Q: The target is the zinc ABC transporter ATP-binding protein ZurA from Bacillota, with the sequence MSDIIVDIKNLNFSYDNNQVLKNINLKIYKGDYIGIIGSNGSAKSTLLKLMLGLLKPDSGEIKIFNKSINNFNSWHNIGYLSQQVRSFNSKFPATVEEVIGANLHSQMGFLKFLNKKHKKKIYEVLKIVDMEEYKDRLIGSLSGGQQQRVFIARLLISNPKIIFMDEPLVGVDIKSQGSFYRLMEKLNKEMGITLVMVTHDVGEISEKANKVACLNDGQIYFYDAKNFAKSKYLREIIENDMNKLGNYK

The starting minibinder is MSSEEFFELVGDVVDEMLEEFPGIRPNDVDYVEFFRLSEAFIRRKYPPEEITESEIDSAVIQAFFEYLDLD

This is the structural model for those sequences.
């Protein structure tokens, strides 16, 4: 009955002589909405890069869709939202429809033609992210939060089964953050997409995710939401954050 | 680096990888080789003081998924 999408066993990783991940064990199941949290420098993004095959572990095993990452060939099932893809200046010369449906470079020029089937798919993904009325707008004319929704719609074109997000809310205003979490809930609960979000925002992710993984000192502590109050480690992290907020009142 | 600069870099990487893997369907590319060549291309283009390791890694990963979308 286990629909495991990501299976990490005994994973160790070092930058040179500095071990940053120590015997990590983590399973991500189909339909999970998992937050990977921890302080800056806790190797959250390092773990994400290992799951995407960019970094090679010192030891241990990573499987995605029951295949070793070294032999993995089903990348069309995977979406990735980079921390860097958030805003364009007002002069960027692509419409929302073009950003979603066309190649972003010139070498495959005939792939830029948007036939009726492509335009239908673009409309469908824009409707999912509540941006269908903006298809003809220049991407640079949109707010940062609206541009983020357009890039999420672009990811949805390939019908991913899992989306990895690297600090997607850094530099996003509070109103847009709330809208982002509502969209994530829709993708996860209504569309069944597995979501993996690396973030240092403990508050909202702890309430929205169905699983929380806390990365501290190279070790990972895994929690279901119902076990949250019993977890000394997660409680200590949250109490530290609340103490910091109280100090600034 | 600005999002516009990042996106231009991603496009440059995709264009370079199309030349590195001629006649191969994007979905059939050896992803280990793609990552290696993409990183090398970025490091030739940018001095170490002008780009962070995180930016390089993000660009490599983003370019890979953009490249796959061409198929």
């Amino acid at each position: 009955m286990s629909d495991i999408i990501v299976d990490i066993k005994n994973l160790n990783f070092s930058y040179d002589n500095n071990q940053v991940l120590k015997n990590i064990n983590l399973k991500i199941y189909k339909g999970d909405y998992i937050g990977i949290i921890g302080s800056n420098g806790s190797a959250k993004s390092t773990l994400l890069k290992l799951m995407l095959g960019l970094l090679k572990p010192d030891s241990g095993e990573i499987k995605i869709f029951n295949k070793s990452i070294n032999n993995f060939n089903s990348w069309h099932n995977i979406g990735y939202l980079s921390q860097q893809v958030r805003s364009f200046n007002s002069k960027f010369p692509a419409t929302v429809e073009e950003v979603i449906g066309a190649n972003l470079h010139s070498q495959m020029g005939f792939l830029k033609f948007l036939n009726k089937k492509h335009k239908k798919k673009i409309y469908e993904v824009l409707k999912i992210v509540d941006m269908e009325e903006y298809k003809d707008r220049l991407i640079g004319s949109l707010s940062g939060g609206q541009q983020q929704r357009v890039f999420i719609a672009r990811l949805l074109i390939s019908n991913p089964k899992i989306i990895f997000m690297d600090e997607p809310l850094v530099g996003v205003d509070i109103k847009s953050q709330g809208s982002f979490y509502r969209l994530m809930e829709k993708l996860n609960k209504e569309m069944g997409i597995t979501l993996v979000m690396v973030t240092h925002d403990v508050g909202e992710i702890s309430e929205k995710a169905n699983k929380v993984a806390c990365l501290n000192d190279g070790q990972i502590y895994f929690y279901d939401a119902k076990n949250f109050a019993k977890s000394k480690y997660l409680r200590e992290i949250i109490e530290n954050d609340m103490n910091k907020l109280g100090n600034y009142k | 680096m600005s999002s516009e600069e990042f996106f231009e870099l991603v496009g440059d990487v995709v264009d370079e990888m199309l030349e590195e893997f001629p006649g191969i369907r994007p979905n059939d590319v050896d992803y280990v080789e793609f990552f290696r060549l993409s990183e090398a291309f970025i490091r030739r283009k940018y001095p170490p003081e002008e780009i962070t390791e995180s930016e390089i890694d993000s660009a490599v990963i983003q370019a890979f998924f953009e490249y796959l979308d061409l198929d």

A: All structures and binding effects here are predicted by computation rather than measured in a laboratory.

Q: What happens when the binder takes Gly11 to Ser and Ser54 to Ala?

A: The pair is expected to hurt. Gly11, in the first helix, only grazes the target's His105, and Ser54, in the third, its Lys49. The mutant has no reliable placement, so contacts cannot explain the result.

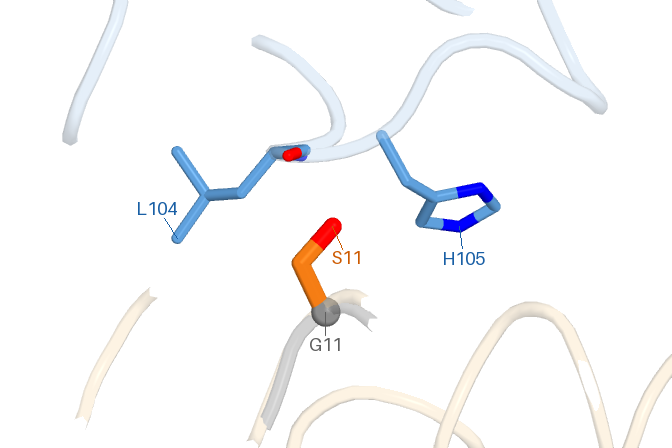
Gly11 to Ser near the target's Leu104 and His105, overlaid on the earlier pose, with the old side chain gray, the new one orange and target residues blue. Here and below, any dashes link polar atoms that lie close in one sampled model; the text follows the consensus of the predictions, so the two can differ.

Q: What about Leu68 to Lys, in the third helix?

A: This is predicted to be beneficial and becomes the running best. Both side chains lie against the target's Trp75. Lysine may suit that ring because it offers a flexible hydrocarbon stem while its charged tip can stay in water. Farther away, the binder's Ser3 gains hydrogen bonds to the target's Ser87.

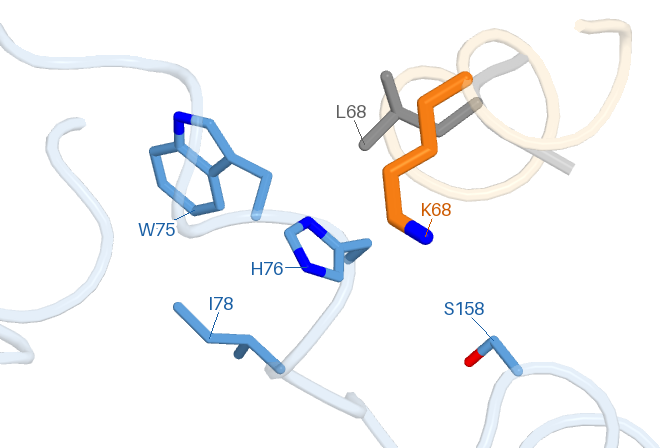
Leu68 to Lys with the target's Trp75, His76 and Ile78.

Q: With Lys68 kept, what do Phe6 to Glu and Val14 to Thr do?

A: The mutant ranks lower. In the first helix, Phe6 rests against the target's Gln84, while glutamate finds no lasting partner. Threonine keeps valine's contact with the target's His105. Losing the aromatic surface may be the cost, but the mutations are not separated.

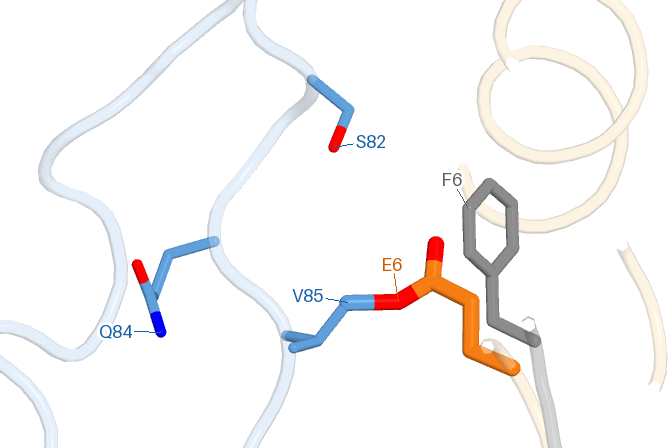
Phe6 to Glu with the target's Ser82, Gln84 and Val85.

Q: And Glu66 to Ile, in the third helix?

A: It is expected to reduce affinity. Glu66 touches the target's Leu104 and forms a salt bridge with its Arg154. Isoleucine reaches both but cannot pair with the charge, which probably explains the drop.

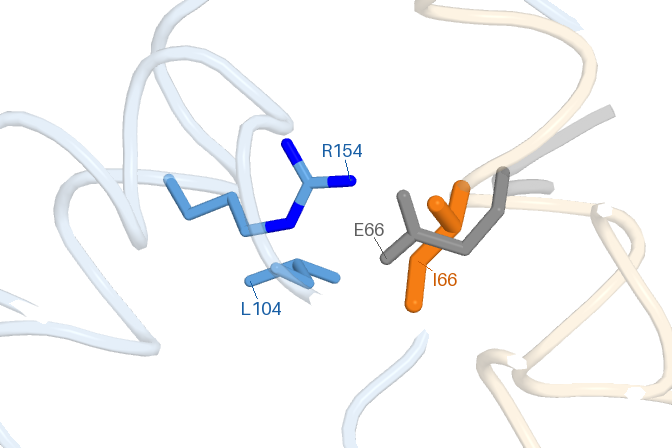
Glu66 to Ile with the target's Leu104 and Arg154.

Q: How does Glu55 to Lys fare in the same helix?

A: It ranks below the running best. Glutamate only brushes the target's Gln84, and lysine makes fuller contact with it, so the contacts do not account for the loss.

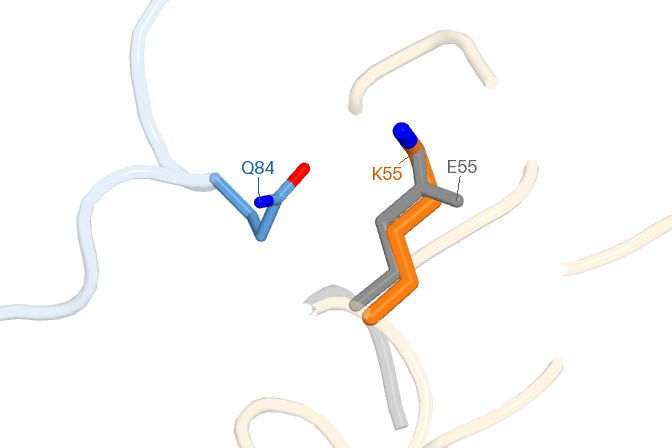
Glu55 to Lys with the target's Gln84.

Q: What about Ser3 to His with Tyr31 to Val?

A: This mutant is predicted to bind more weakly. Ser3, at the start of the first helix, hydrogen bonds to the target's backbone at Gln84, Arg86 and Ser87. The bulkier histidine loses those bonds and leans on the target's Val85 and Phe88. In the second helix, valine keeps tyrosine's contact with the target's Trp75 but loses its Phe72. Either loss could matter.

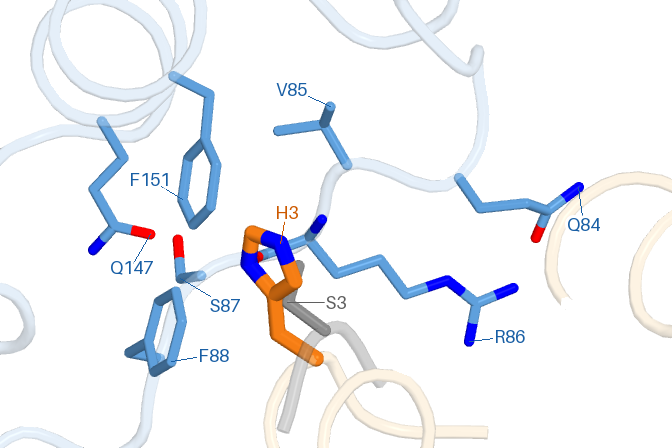
Ser3 to His beside the target's loop from Gln84 to Phe88.

Q: What does Phe65 to Tyr do in the third helix?

A: It is predicted to be strongly deleterious. Phe65 nestles among the target's Trp75, Ile78 and Tyr80, and with tyrosine the binder has no dependable pose. This hydrophobic patch may offer neither room nor a partner for a hydroxyl.

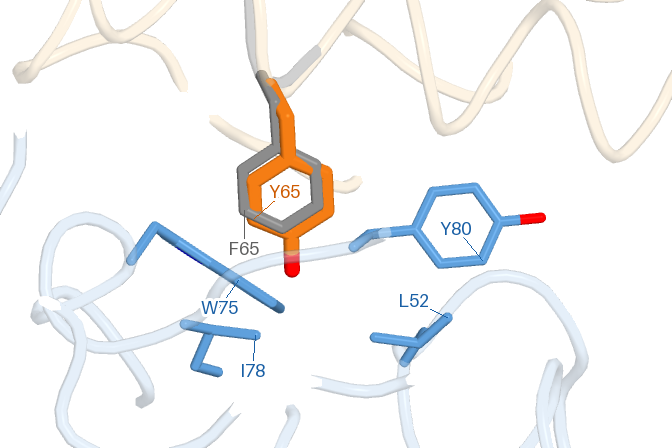
Phe65 to Tyr with the target's Leu52, Trp75, Ile78 and Tyr80.

Q: And Glu66 to Arg?

A: That ranks far lower, and its placement is uncertain. The mutation replaces the acidic partner of the target's Arg154 with another positive charge. Repulsion would explain why it fares worse than neutral isoleucine.

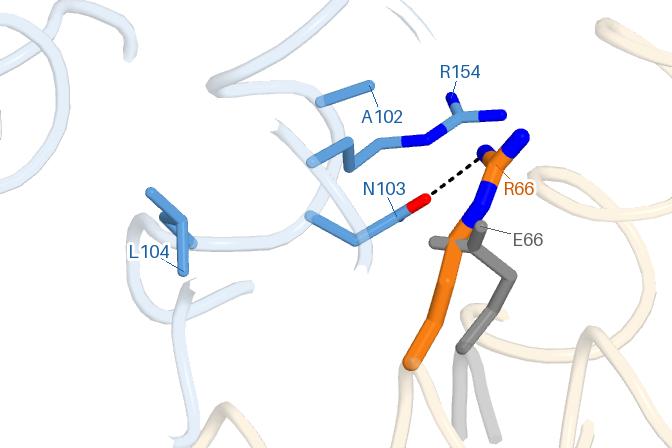
Glu66 to Arg with the target's Asn103, Leu104 and Arg154.

Q: What about Ile61 to Thr, also in the third helix?

A: Threonine is expected to hurt. Isoleucine meets the target's Leu52, Leu54 and Tyr80, while threonine no longer reaches Leu52. A smaller, more polar side chain probably fills this greasy site less well.

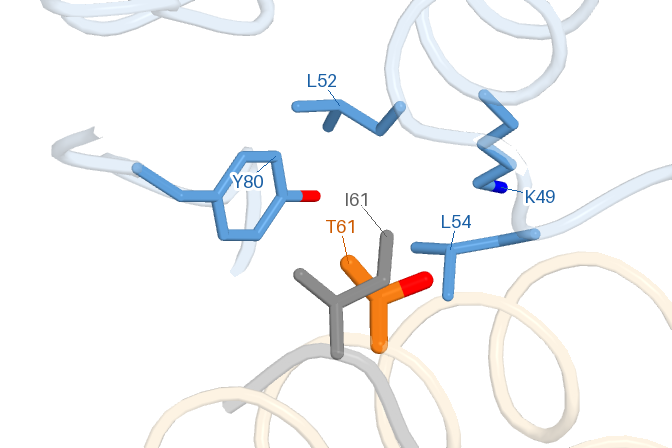
Ile61 to Thr with the target's Leu52, Leu54 and Tyr80.

Q: How do Ser3 to Asn and Lys68 to Arg do together?

A: They are expected to reduce affinity. Asparagine keeps the hydrogen bond to the target's Arg86 backbone but loses those to its Gln84 and Ser87. Arginine stays on the target's Trp75 and adds bonds to the backbone there and at Ile78. The loss at position 3 may outweigh that gain, though neither mutation is seen alone.

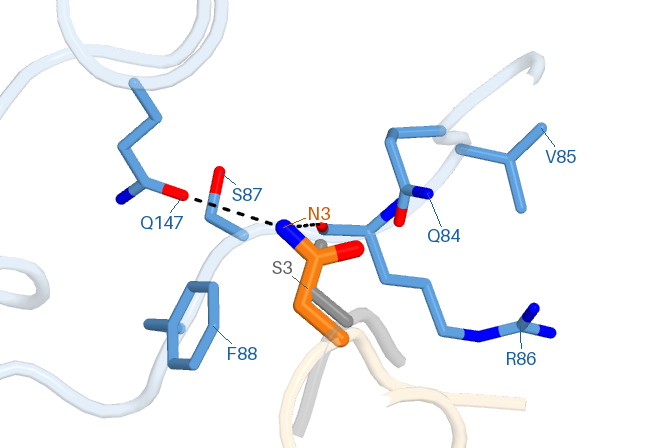
Ser3 to Asn beside the target's loop from Gln84 to Phe88.

Q: What about Asp57 to Thr, early in the third helix?

A: Much weaker binding is predicted. Asp57 forms a salt bridge with the target's Lys49, which uncharged threonine cannot make. The mutant cannot be placed reliably, suggesting that this charge pair helps anchor the binder.

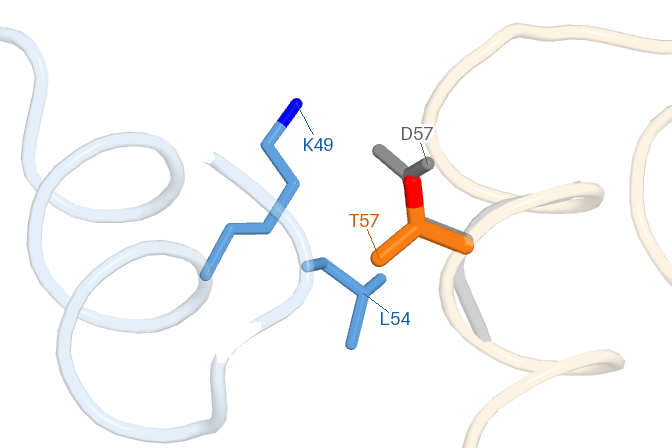
Asp57 to Thr near the target's Lys49 and Leu54, overlaid on the earlier pose.

Q: And Phe35 to Tyr, in the second helix?

A: This mutant is predicted to bind more tightly and becomes the running best. Phenylalanine touches the target's Leu54, while tyrosine also reaches its Lys49 and Leu55. The ring preserves the hydrophobic contact, and the hydroxyl plausibly suits the charged lysine nearby.

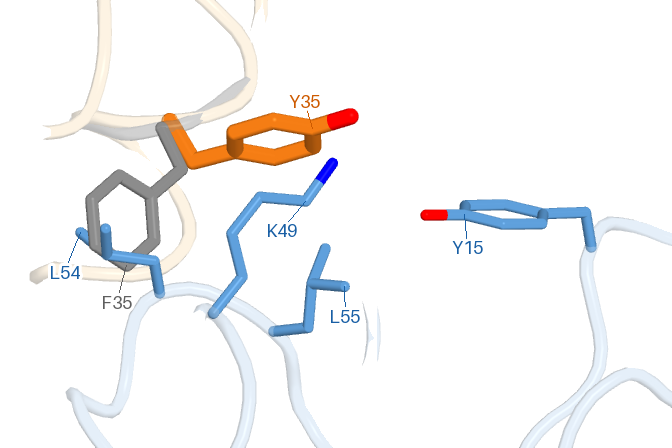
Phe35 to Tyr with the target's Lys49, Leu54 and Leu55, the old binder overlaid on the new pose.

Q: With Lys68 and Tyr35 in place, what about Asp12 to Asn and Asp57 to Trp?

A: The pair is expected to hurt badly. Asp12, in the first helix, scarcely meets the target's Ser106, and asparagine has no persistent contact. Tryptophan lies against the target's Lys49 and Leu54 but gives up the salt bridge and a hydrogen bond to its Ser45. Given the threonine result, position 57 is the likelier cause.

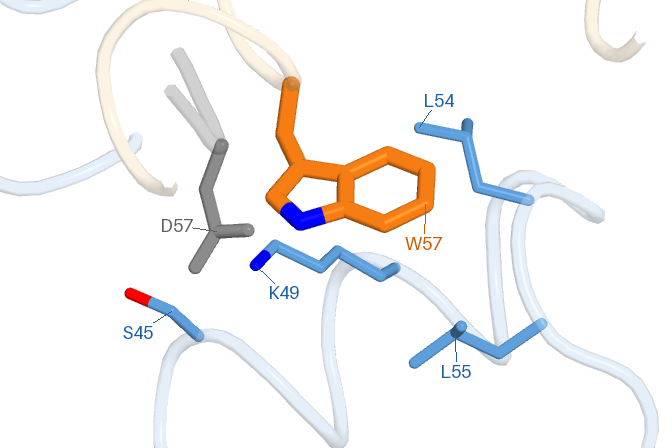
Asp57 to Trp with the target's Ser45, Lys49 and Leu54.

Q: What does Glu66 to Asp do?

A: It ranks lower, although the salt bridge with the target's Arg154 survives. Charge alone is apparently not enough, and glutamate's extra length may allow better geometry.

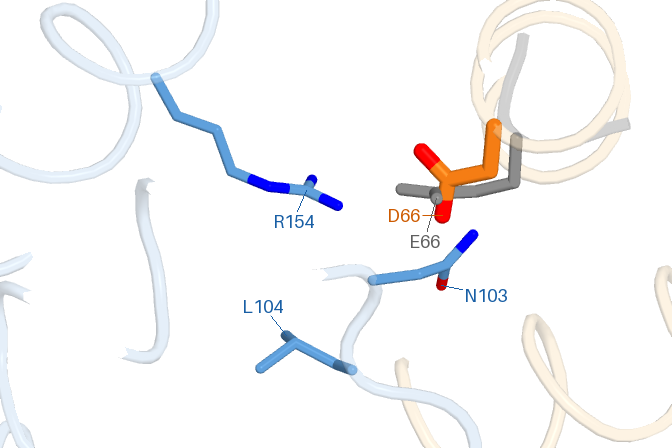
Glu66 to Asp with the target's Leu104 and Arg154.

Q: What about Phe34 to Asp with Phe64 to Tyr?

A: Together they are predicted to be highly deleterious, with no trustworthy pose. Phe34, in the second helix, skims the target's Leu54, and Phe64, in the third, contacts both Leu54 and Trp75. Each mutation adds polarity near a hydrophobic surface, and either could be responsible.

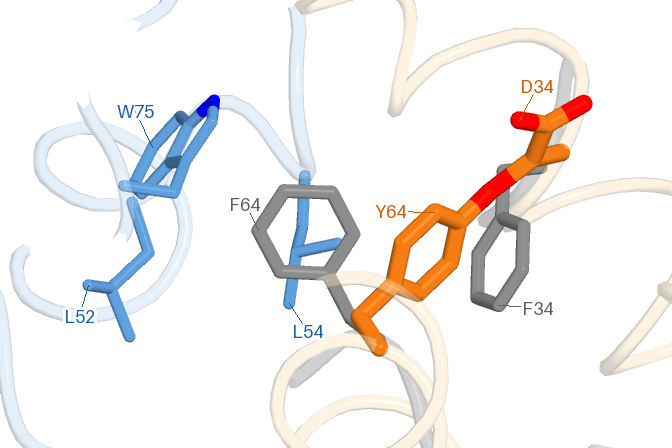
Phe64 to Tyr and Phe34 to Asp with the target's Leu52, Leu54 and Trp75.

Q: And Phe6 to Trp?

A: It is predicted to be neutral, so Phe6 stays. Both rings lie against the target's Ser82 and Gln84. The site seems to accept a larger aromatic without rewarding it.

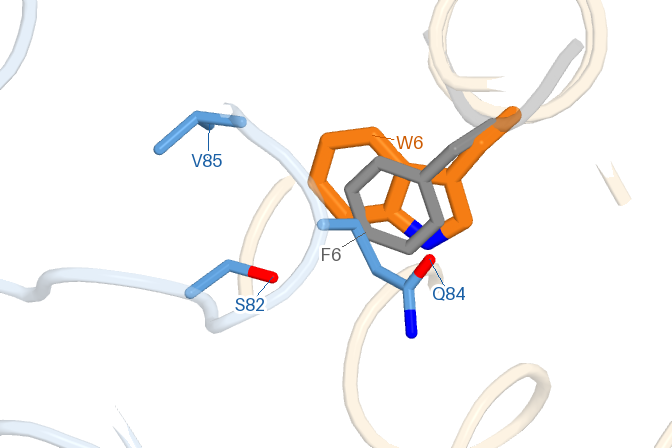
Phe6 to Trp with the target's Ser82, Gln84 and Val85.

Q: How do Asp30 to Asn and Tyr31 to Asn fare?

A: They are expected to enhance affinity greatly, giving a new running best. Position 30, in a loop, has no stable target contact either way. Asn31 gives up tyrosine's contact with the target's Trp75, hydrogen bonds to its Leu52 backbone and sits against Gly53 and Leu54. The binder's Gly11 and Asp15 also gain hydrogen bonds to the target's Leu104 and Ser106. A small amide may let the binder settle closer, but removing the charge at position 30 could also contribute.

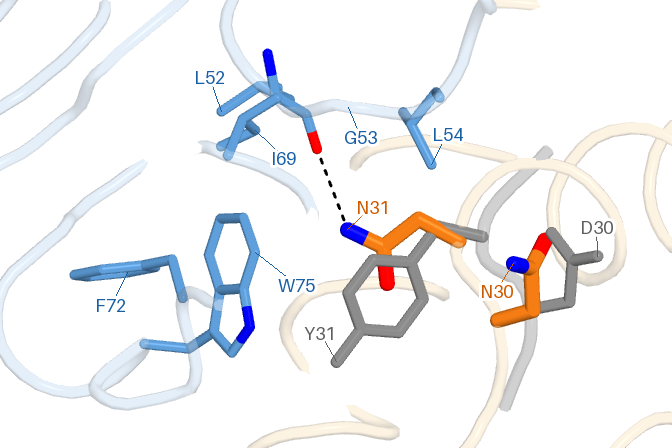
Tyr31 to Asn and Asp30 to Asn with the target's Leu52, Gly53, Leu54 and Trp75.

Q: With both asparagines kept, what about Lys68 to Phe?

A: It ranks far lower. Phenylalanine still touches the target's Trp75, but the binder's Gly11 and Asn27 lose hydrogen bonds to the target's backbone at Leu104 and Asn73. A rigid ring may shift the binder. Leucine also ranks below lysine, so hydrophobicity alone does not seem to pay here.

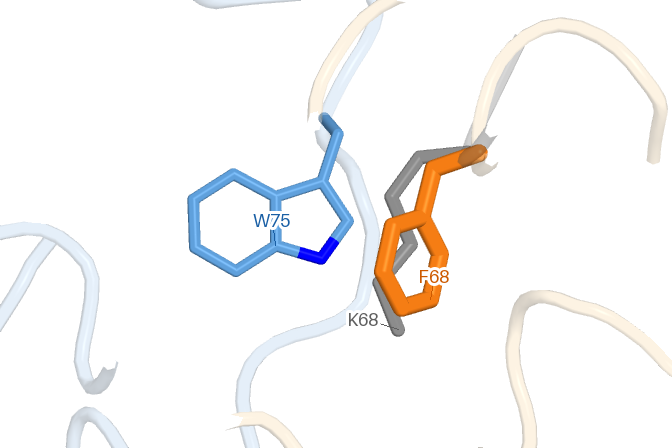
Lys68 to Phe with the target's Trp75.

Q: Which design is best overall?

A: The one carrying Asp30 to Asn, Tyr31 to Asn, Phe35 to Tyr and Leu68 to Lys. It ranks far above the start, with a confidently modelled interface, and its sequence is MSSEEFFELVGDVVDEMLEEFPGIRPNDVNNVEFYRLSEAFIRRKYPPEEITESEIDSAVIQAFFEYKDLD

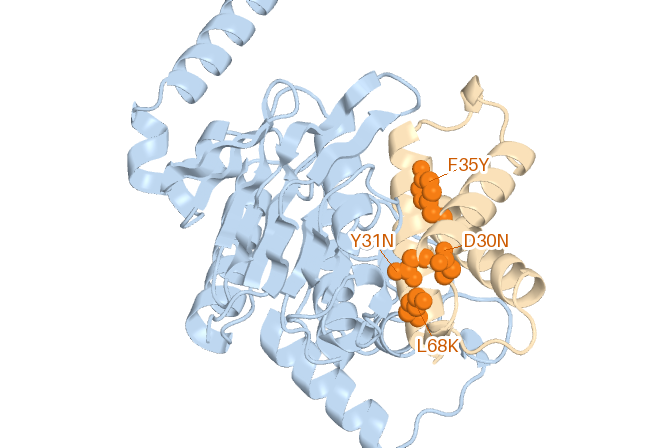
The final complex, with the target pale blue, the binder pale orange and the side chains that differ from the start as orange spheres.

Q: What does this target want from a binder?

A: The predictions favor hydrophobic side chains, the binder's Ile61, Phe65 and probably Phe64, over the target's Leu52, Leu54, Trp75, Ile78 and Tyr80. They also favor acidic partners for the target's Lys49 and Arg154, namely aspartate at binder position 57 and glutamate at 66. Around that core, they prefer the binder's Tyr35 beside the target's Lys49, and its Lys68 along the target's Trp75.

Less certainly, since the mutations come in pairs, they favor a small serine at binder position 3, an aromatic at 6, and asparagines at 30 and 31, the latter bonding to the target's backbone. They weigh against hydroxyls at 61 or 65, losing the negative charge at 57 or 66, shortening Glu66, lysine at 55 and phenylalanine at 68.